The binder covers a largely helical surface of a YfiR family protein from Nitrosomonas. Aromatic and aliphatic side chains line this surface, with lysines, histidines and an arginine around them and a short stretch of strand alongside. The binder is a 64-residue miniprotein that meets it with two helices.

Target sequence: MKVAFLYNFAAYTEWPDRHGQDLNLCIYGDNPFGEHLQHLQQKKINGHEIIIRHTKNINDLSNCQMIFITQSVIGNLDDIIMLSHERPILTVADTPGTASQGIMLNMAVKEGKITFEANIITAKNSGLRLSSQLLRFASKVYQ

Starting binder sequence: QDEESAAEIFQELFQALNEALDEIEDEDDKDGRGRRRRSRRLREIIEDILQAYMSLMYAWLLRD

The predicted pose of the binder on its target:
Amino acid sequence: MKVAFLYNFAAYTEWPDRHGQDLNLCIYGDNPFGEHLQHLQQKKINGHEIIIRHTKNINDLSNCQMIFITQSVIGNLDDIIMLSHERPILTVADTPGTASQGIMLNMAVKEGKITFEANIITAKNSGLRLSSQLLRFASKVYQ
Amino acid sequence: QDEESAAEIFQELFQALNEALDEIEDEDDKDGRGRRRRSRRLREIIEDILQAYMSLMYAWLLRD
Repeated sequence: MKVAFLYNFAAYTEWPDRHGQDLNLCIYGDNPFGEHLQHLQQKKINGHEIIIRHTKNINDLSNCQMIFITQSVIGNLDDIIMLSHERPILTVADTPGTASQGIMLNMAVKEGKITFEANIITAKNSGLRLSSQLLRFASKVYQ
Repeated sequence: QDEESAAEIFQELFQALNEALDEIEDEDDKDGRGRRRRSRRLREIIEDILQAYMSLMYAWLLRD
């Protein structure tokens, strides 16, 4: 289910520059999605192909359009916020408290349902626009 | 191709859901007491619709 949220987060985010035909979705840390994530590479988002990249090295993240910050590396959160600061890189996590700290989209599970929080201040400062149609479904918006 | 058409259908469905919810909210923009109870029901409906929509999209994403 979280993979479907990643797809929609990308689908309802506007980047200030076009990035050719590809969206680099970088998974930072230990892959929590297993084989399900690879199905994204068979789909397109707004006519663009999705390229899944996995890394545990923060230096590999500078070319990403989207970063999923796994719980395994949450101790490096400040470094990711610094790397993505005022750059058009969509930051996503599923660790409580990350949205208030500057991560743009954080997924949570409440009563067996997946919800998400949004930080539109950080997104705007990075030149990204989160669609109001997506934000309607957020459980919390930091603005 | 079929994958591109399915993605377009999901986007159109999401937009239609948002338009329907907008119409419901506009009609109830009066009584504060009624609005508060209706707003709670709308939040519950929105949460359920989102889960159903994401479940359908997840099934589509897993298709070869």

The structures and effects on binding described here are computed, so they are presumably sensible estimates, but none has been measured. Every change is made in the binder, and each trial starts from the best design so far and is compared with it.

What happens with Asn18Gln, in the first helix, where asparagine rests against target Gln133 and hydrogen-bonds to target Arg136? The predicted effect is neutral, and Asn18 stays. Glutamine preserves those contacts and adds a hydrogen bond to the target's backbone at Gln133, so either amide seems to serve.

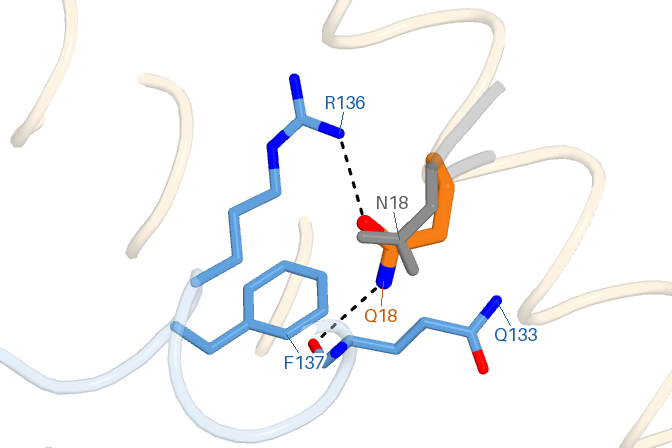
Asn18Gln near target Gln133, Arg136 and Phe137, with the old side chain gray, the new one orange and target residues blue. In every panel, a dashed line is a polar contact in that particular model; the discussion ignores those that don't recur across predictions.

How does Leu50Asn fare, in the second helix, where leucine lies against target Phe5 and Phe137? It is expected to hurt and is dropped. No reliable binding arrangement emerges, probably because a small polar amide is a poor partner for two aromatic rings.

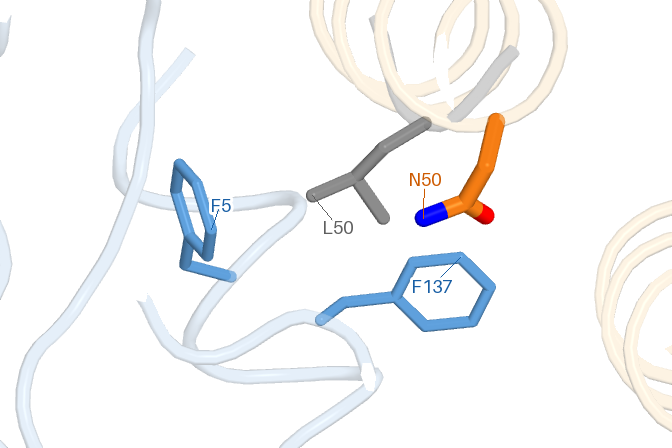
Leu50Asn beside target Phe5 and Phe137.

What about Leu50Met/Leu61Gln, which replaces that same leucine and another nestled among target Val3, Ala4, Tyr7, Leu40 and Lys43? The calculation disfavors the pair and leaves its placement uncertain. Burying glutamine in a greasy pocket may be costly, but the two changes cannot be judged separately.

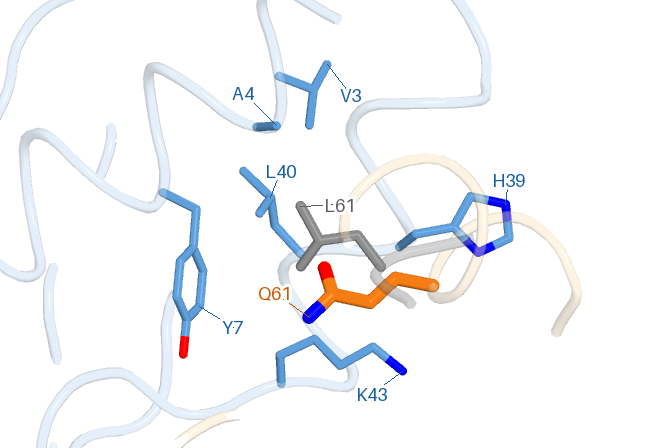
Leu61Gln, overlaid on the earlier pose, with target Val3, Ala4, Tyr7 and Leu40.

How does the pocket around binder Leu61 respond to Leu61Tyr? This change is expected to reduce affinity, so leucine remains. The complex is not modelled with confidence, and a plausible reason is that the ring is too bulky for the space.

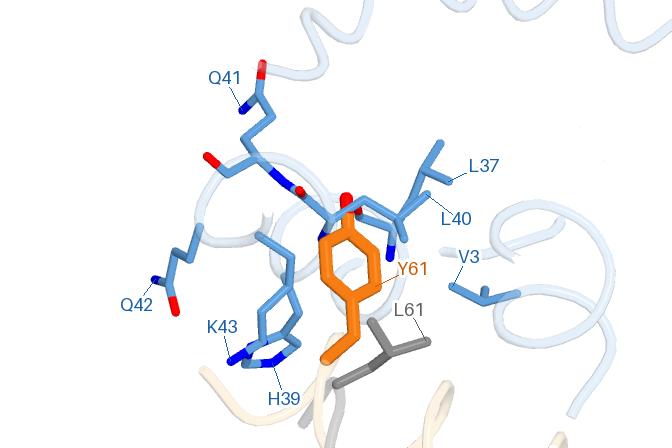
Leu61Tyr, overlaid on the earlier pose, with target Val3, His39, Leu40 and Lys43.

What comes of Ile46Trp/Met57Ser, in the second helix, where isoleucine touches target Phe137 and methionine touches target Ala4, Tyr7 and Asn8? Predicted binding is about the same, and neither change is kept. Tryptophan spreads over target Arg136 and Phe137, while serine trades packing for a hydrogen bond to target Asn8. Both may be harmless, or a gain may offset a loss.

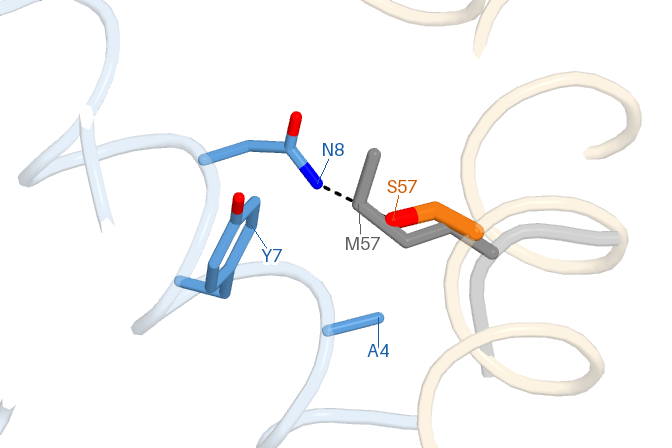
Met57Ser beside target Ala4, Tyr7 and Asn8.

Does Gln11Asn matter, given that this first-helix glutamine hydrogen-bonds to Asn46 in a target loop? The calculation shows no real preference, so Gln11 stays. The shorter amide bonds to target Tyr12 instead, apparently an even exchange.

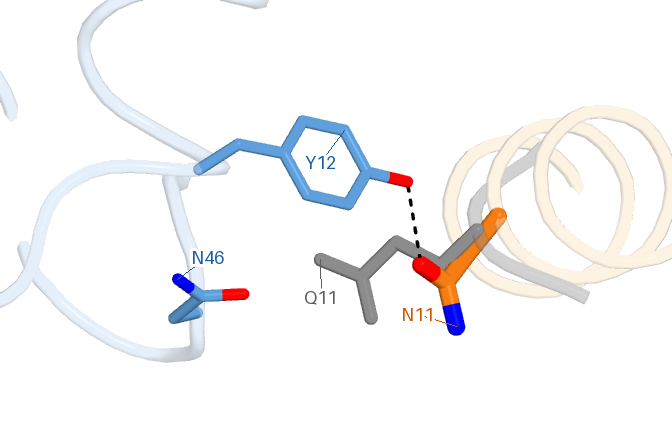
Gln11Asn with target Tyr12 and Asn46.

What does Leu62Met do at the end of the second helix, where leucine leans on target His36 and His39? It is expected to help and is carried forward. Methionine touches both histidines, and its backbone now hydrogen-bonds to target His39. Elsewhere, binder Gln15 gains a hydrogen bond to target Gln133, while contacts between binder Met54 and target Met1, and between binder Leu61 and target Val3, fade. The flexible chain may let the helix end settle more comfortably.

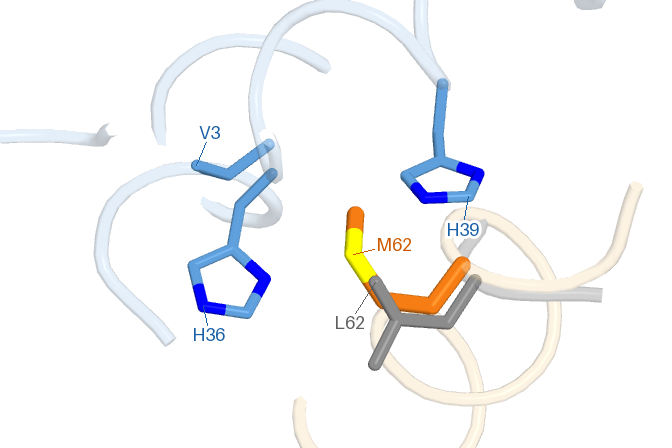
Leu62Met beside target Val3, His36 and His39.

What follows from Tyr58Phe, which removes the hydroxyl from a second-helix ring lying on target Met1, Val3 and Ala4? The predicted effect is strongly negative, and tyrosine is retained. No dependable pose is found. The hydroxyl evidently matters to the calculation, although these packing contacts do not explain why.

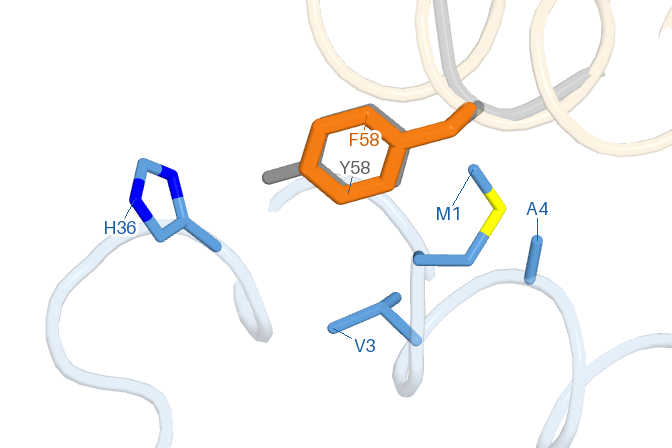
Tyr58Phe with target Met1, Val3, Ala4 and His36.

How does Tyr58Gln/Trp60Ile turn out, replacing that tyrosine and the tryptophan that rests on target Tyr7 and Lys43? The pair is expected to hurt badly and is discarded. The binder has no clear placement, perhaps because two broad aromatic surfaces disappear at once.

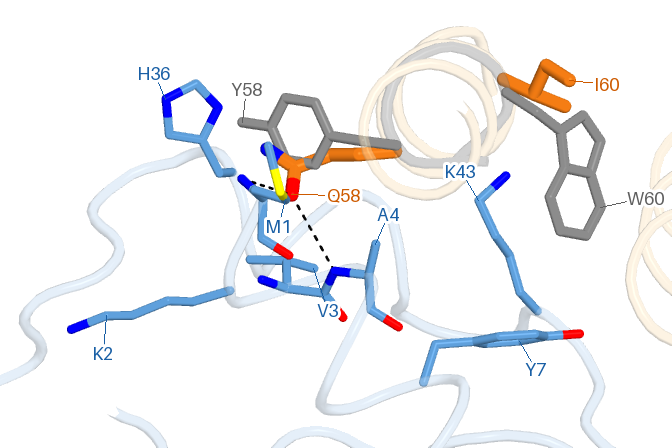
Tyr58Gln/Trp60Ile with target Met1, Val3, Ala4, Tyr7 and Lys43.

And Glu3Tyr/Trp60Phe, which changes that tryptophan along with a first-helix glutamate salt-bridged to target Lys43? The calculation disfavors it, so both original residues stay. The pose is again uncertain. The lost charge pair, the smaller ring or both could be responsible.

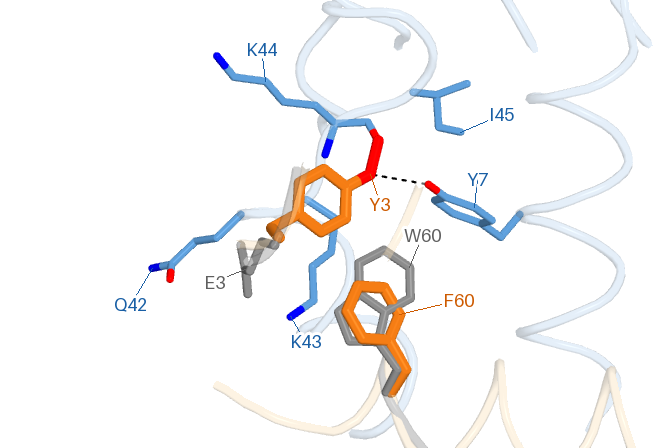
Glu3Tyr/Trp60Phe near target Tyr7 and Lys43.

What is the effect of Leu61Ile, where leucine now touches target Ala4, Tyr7, Leu40 and Lys43? It is expected to enhance affinity and joins the best design so far. Isoleucine keeps the first three partners and exchanges target Lys43 for His39, while binder Ser55 and Arg63 lose contacts with the target. Considering the tyrosine trial too, this pocket seems to suit a compact aliphatic side chain, with the position of its branch refining the fit.

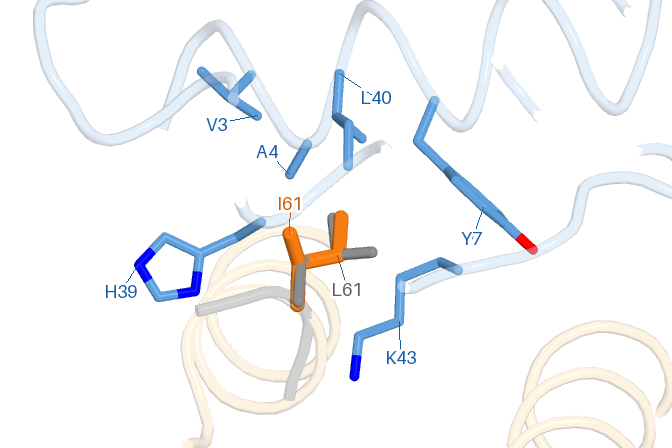
Leu61Ile among target Ala4, Tyr7, His39, Leu40 and Lys43.

What about Arg43Glu/Asp64Gln, where the binder's second-helix arginine has no lasting target contact and its terminal aspartate only grazes target His39? The predicted effect is positive, and both changes are kept. Gln64 now rests against target His39, while Glu43 still has no regular partner. The closer contact or the shift of charge near a basic surface might contribute, but neither change is tested alone.

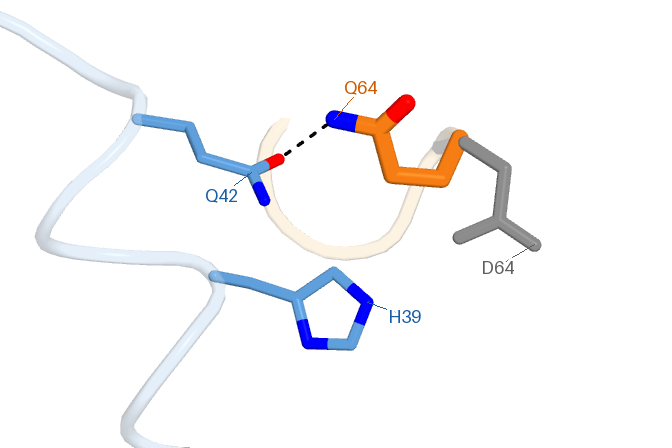
Asp64Gln beside target His39 and Gln42.

How does Glu25Asp/Asp48Thr fare, when binder Glu25 forms a salt bridge with target Arg136 and binder Asp48 forms one with target Lys113? It is expected to reduce affinity and is set aside. Asp25 maintains its bridge, but Thr48 makes no sustained contact. The missing charge pair is the likelier cause, though shortening the acid at position 25 may also count.

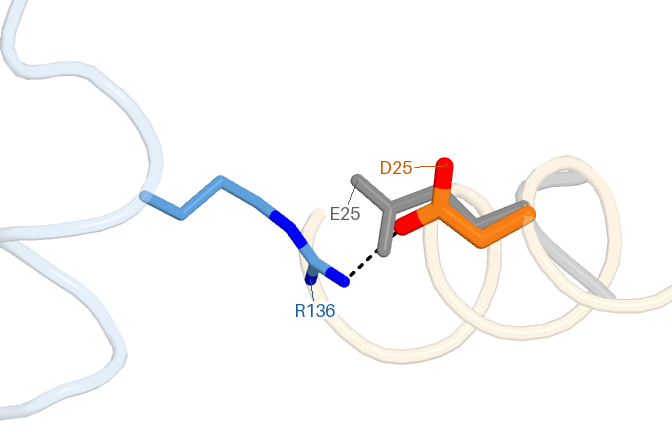
Glu25Asp beside target Arg136.

What happens with Met62His, where methionine now lies against target Val3, His36 and His39? The calculation strongly disfavors it, and methionine stays. No convincing complex results. A rigid, polar ring probably fits this spot less well than either leucine or methionine.

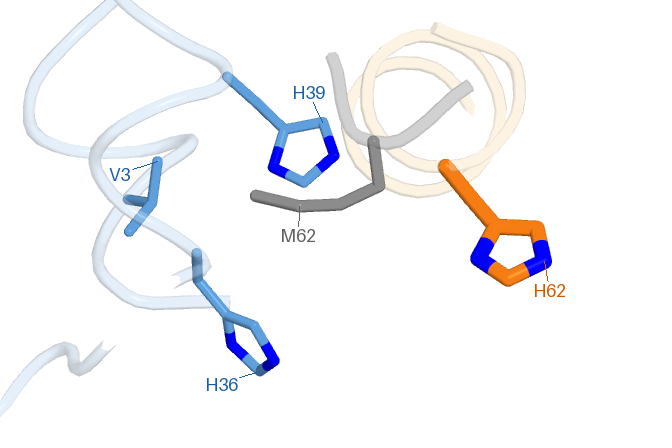
Met62His, overlaid on the earlier pose, with target Val3, His36 and His39.

What does Leu50Ile/Gln51Val bring, where leucine touches target Phe5, Phe116 and Phe137, and glutamine touches target Lys113 and hydrogen-bonds to the target's backbone at Ile114? The predicted effect is sharply negative, so the pair is dropped. Its binding geometry is unresolved. Valine's side chain cannot make that hydrogen bond, and adjacent beta-branched residues may also weaken the helix.

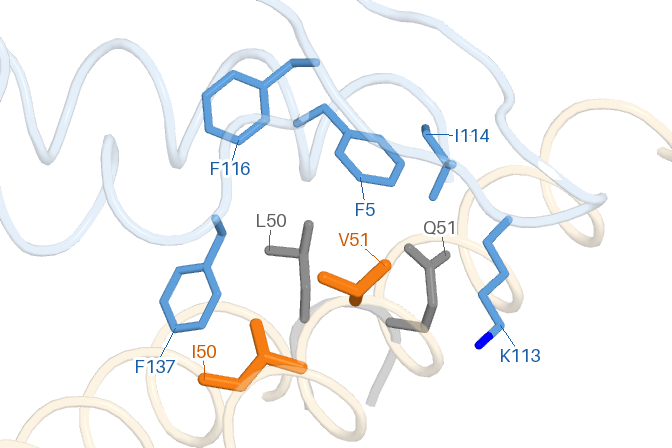
Leu50Ile/Gln51Val with target Phe5, Lys113, Ile114, Phe116 and Phe137.

How does Met57Leu do, now that this methionine touches only target Tyr7? It is expected to hurt considerably and is not adopted. The binder cannot be placed with confidence, and the earlier contacts offer no clear explanation.

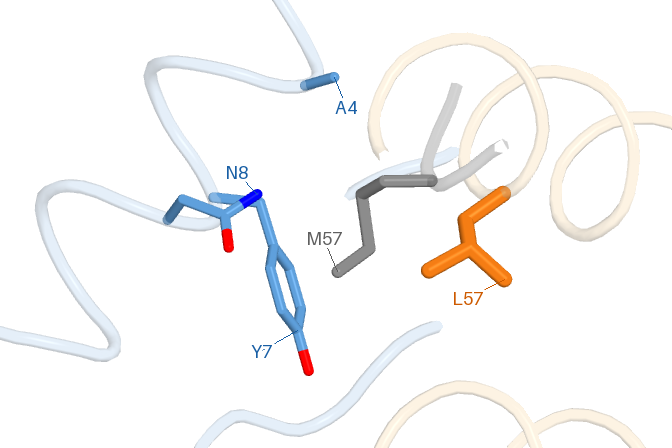
Met57Leu, overlaid on the earlier pose, with target Ala4, Tyr7 and Asn8.

What of Leu50Tyr/Met57Leu, which combines that change beside target Tyr7 with replacement of the leucine among target Phe5, Phe116 and Phe137? The pair is favored by the calculation, and both changes are kept. Tyr50 contacts all three rings and hydrogen-bonds to target Asn8. Leu57 touches target Ala4 and Tyr7, while binder Met62 loses touch with target Val3. Since Met57Leu alone is strongly disfavored, Tyr50 makes the difference here, probably by joining aromatic packing to a polar anchor. Its effect without Leu57 is untested.

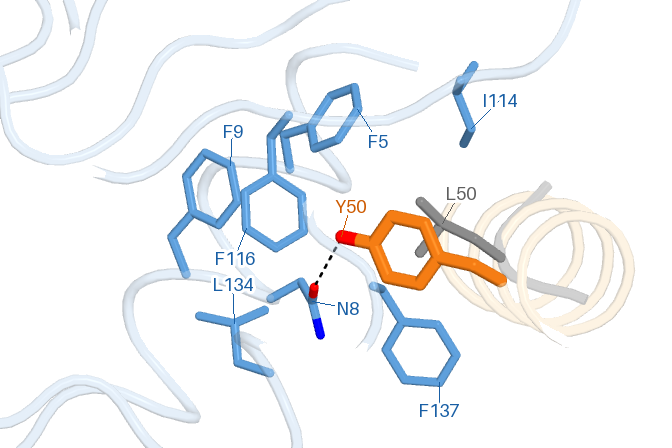
Leu50Tyr among target Phe5, Asn8, Phe116 and Phe137.

This last design is the best overall. It carries Arg43Glu/Leu50Tyr/Met57Leu/Leu61Ile/Leu62Met/Asp64Gln, has a confidently modelled interface, and is predicted to bind far better than the starting design.

Final binder sequence: QDEESAAEIFQELFQALNEALDEIEDEDDKDGRGRRRRSRRLEEIIEDIYQAYMSLLYAWIMRQ

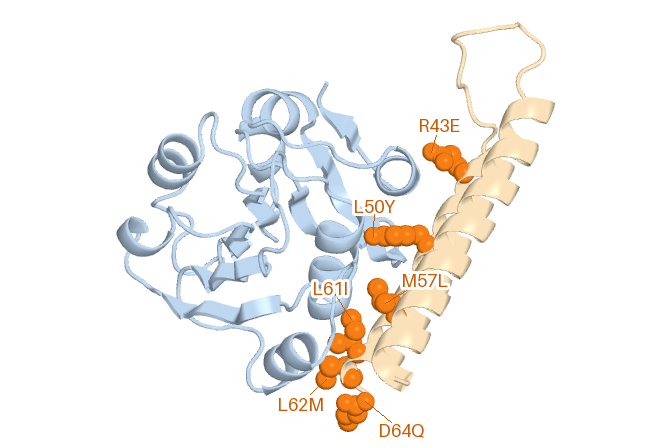
The final complex, with the target pale blue, the binder pale orange and side chains that differ from the start shown as orange spheres.

For this target, the predictions favor a hydrophobic core supplied mostly by the binder's second helix. They favor tyrosine at position 50, at least alongside Leu57, to meet the target's phenylalanines and Asn8. They prefer tyrosine to phenylalanine at 58, compact isoleucine at 61 beside target Tyr7 and Leu40, and flexible methionine at 62 against the target's histidines. Binder Phe14 and Met54 also pack extensively, although neither is varied.

Around that core, the predictions favor keeping binder Trp60 against target Tyr7, binder Gln51 bonded to the target's strand, and acids facing the target's basic residues: Glu3 toward Lys43, Asp22 and Glu25 toward Arg136, and Glu47 and Asp48 toward Lys113. The evidence for these comes from paired changes or from modelled contacts alone, as it does for binder Glu43 and Gln64. Either amide is tolerated at binder positions 11 and 18. The predictions advise against asparagine at 50, tyrosine at 61, histidine at 62, and leucine at 57 while position 50 is still leucine.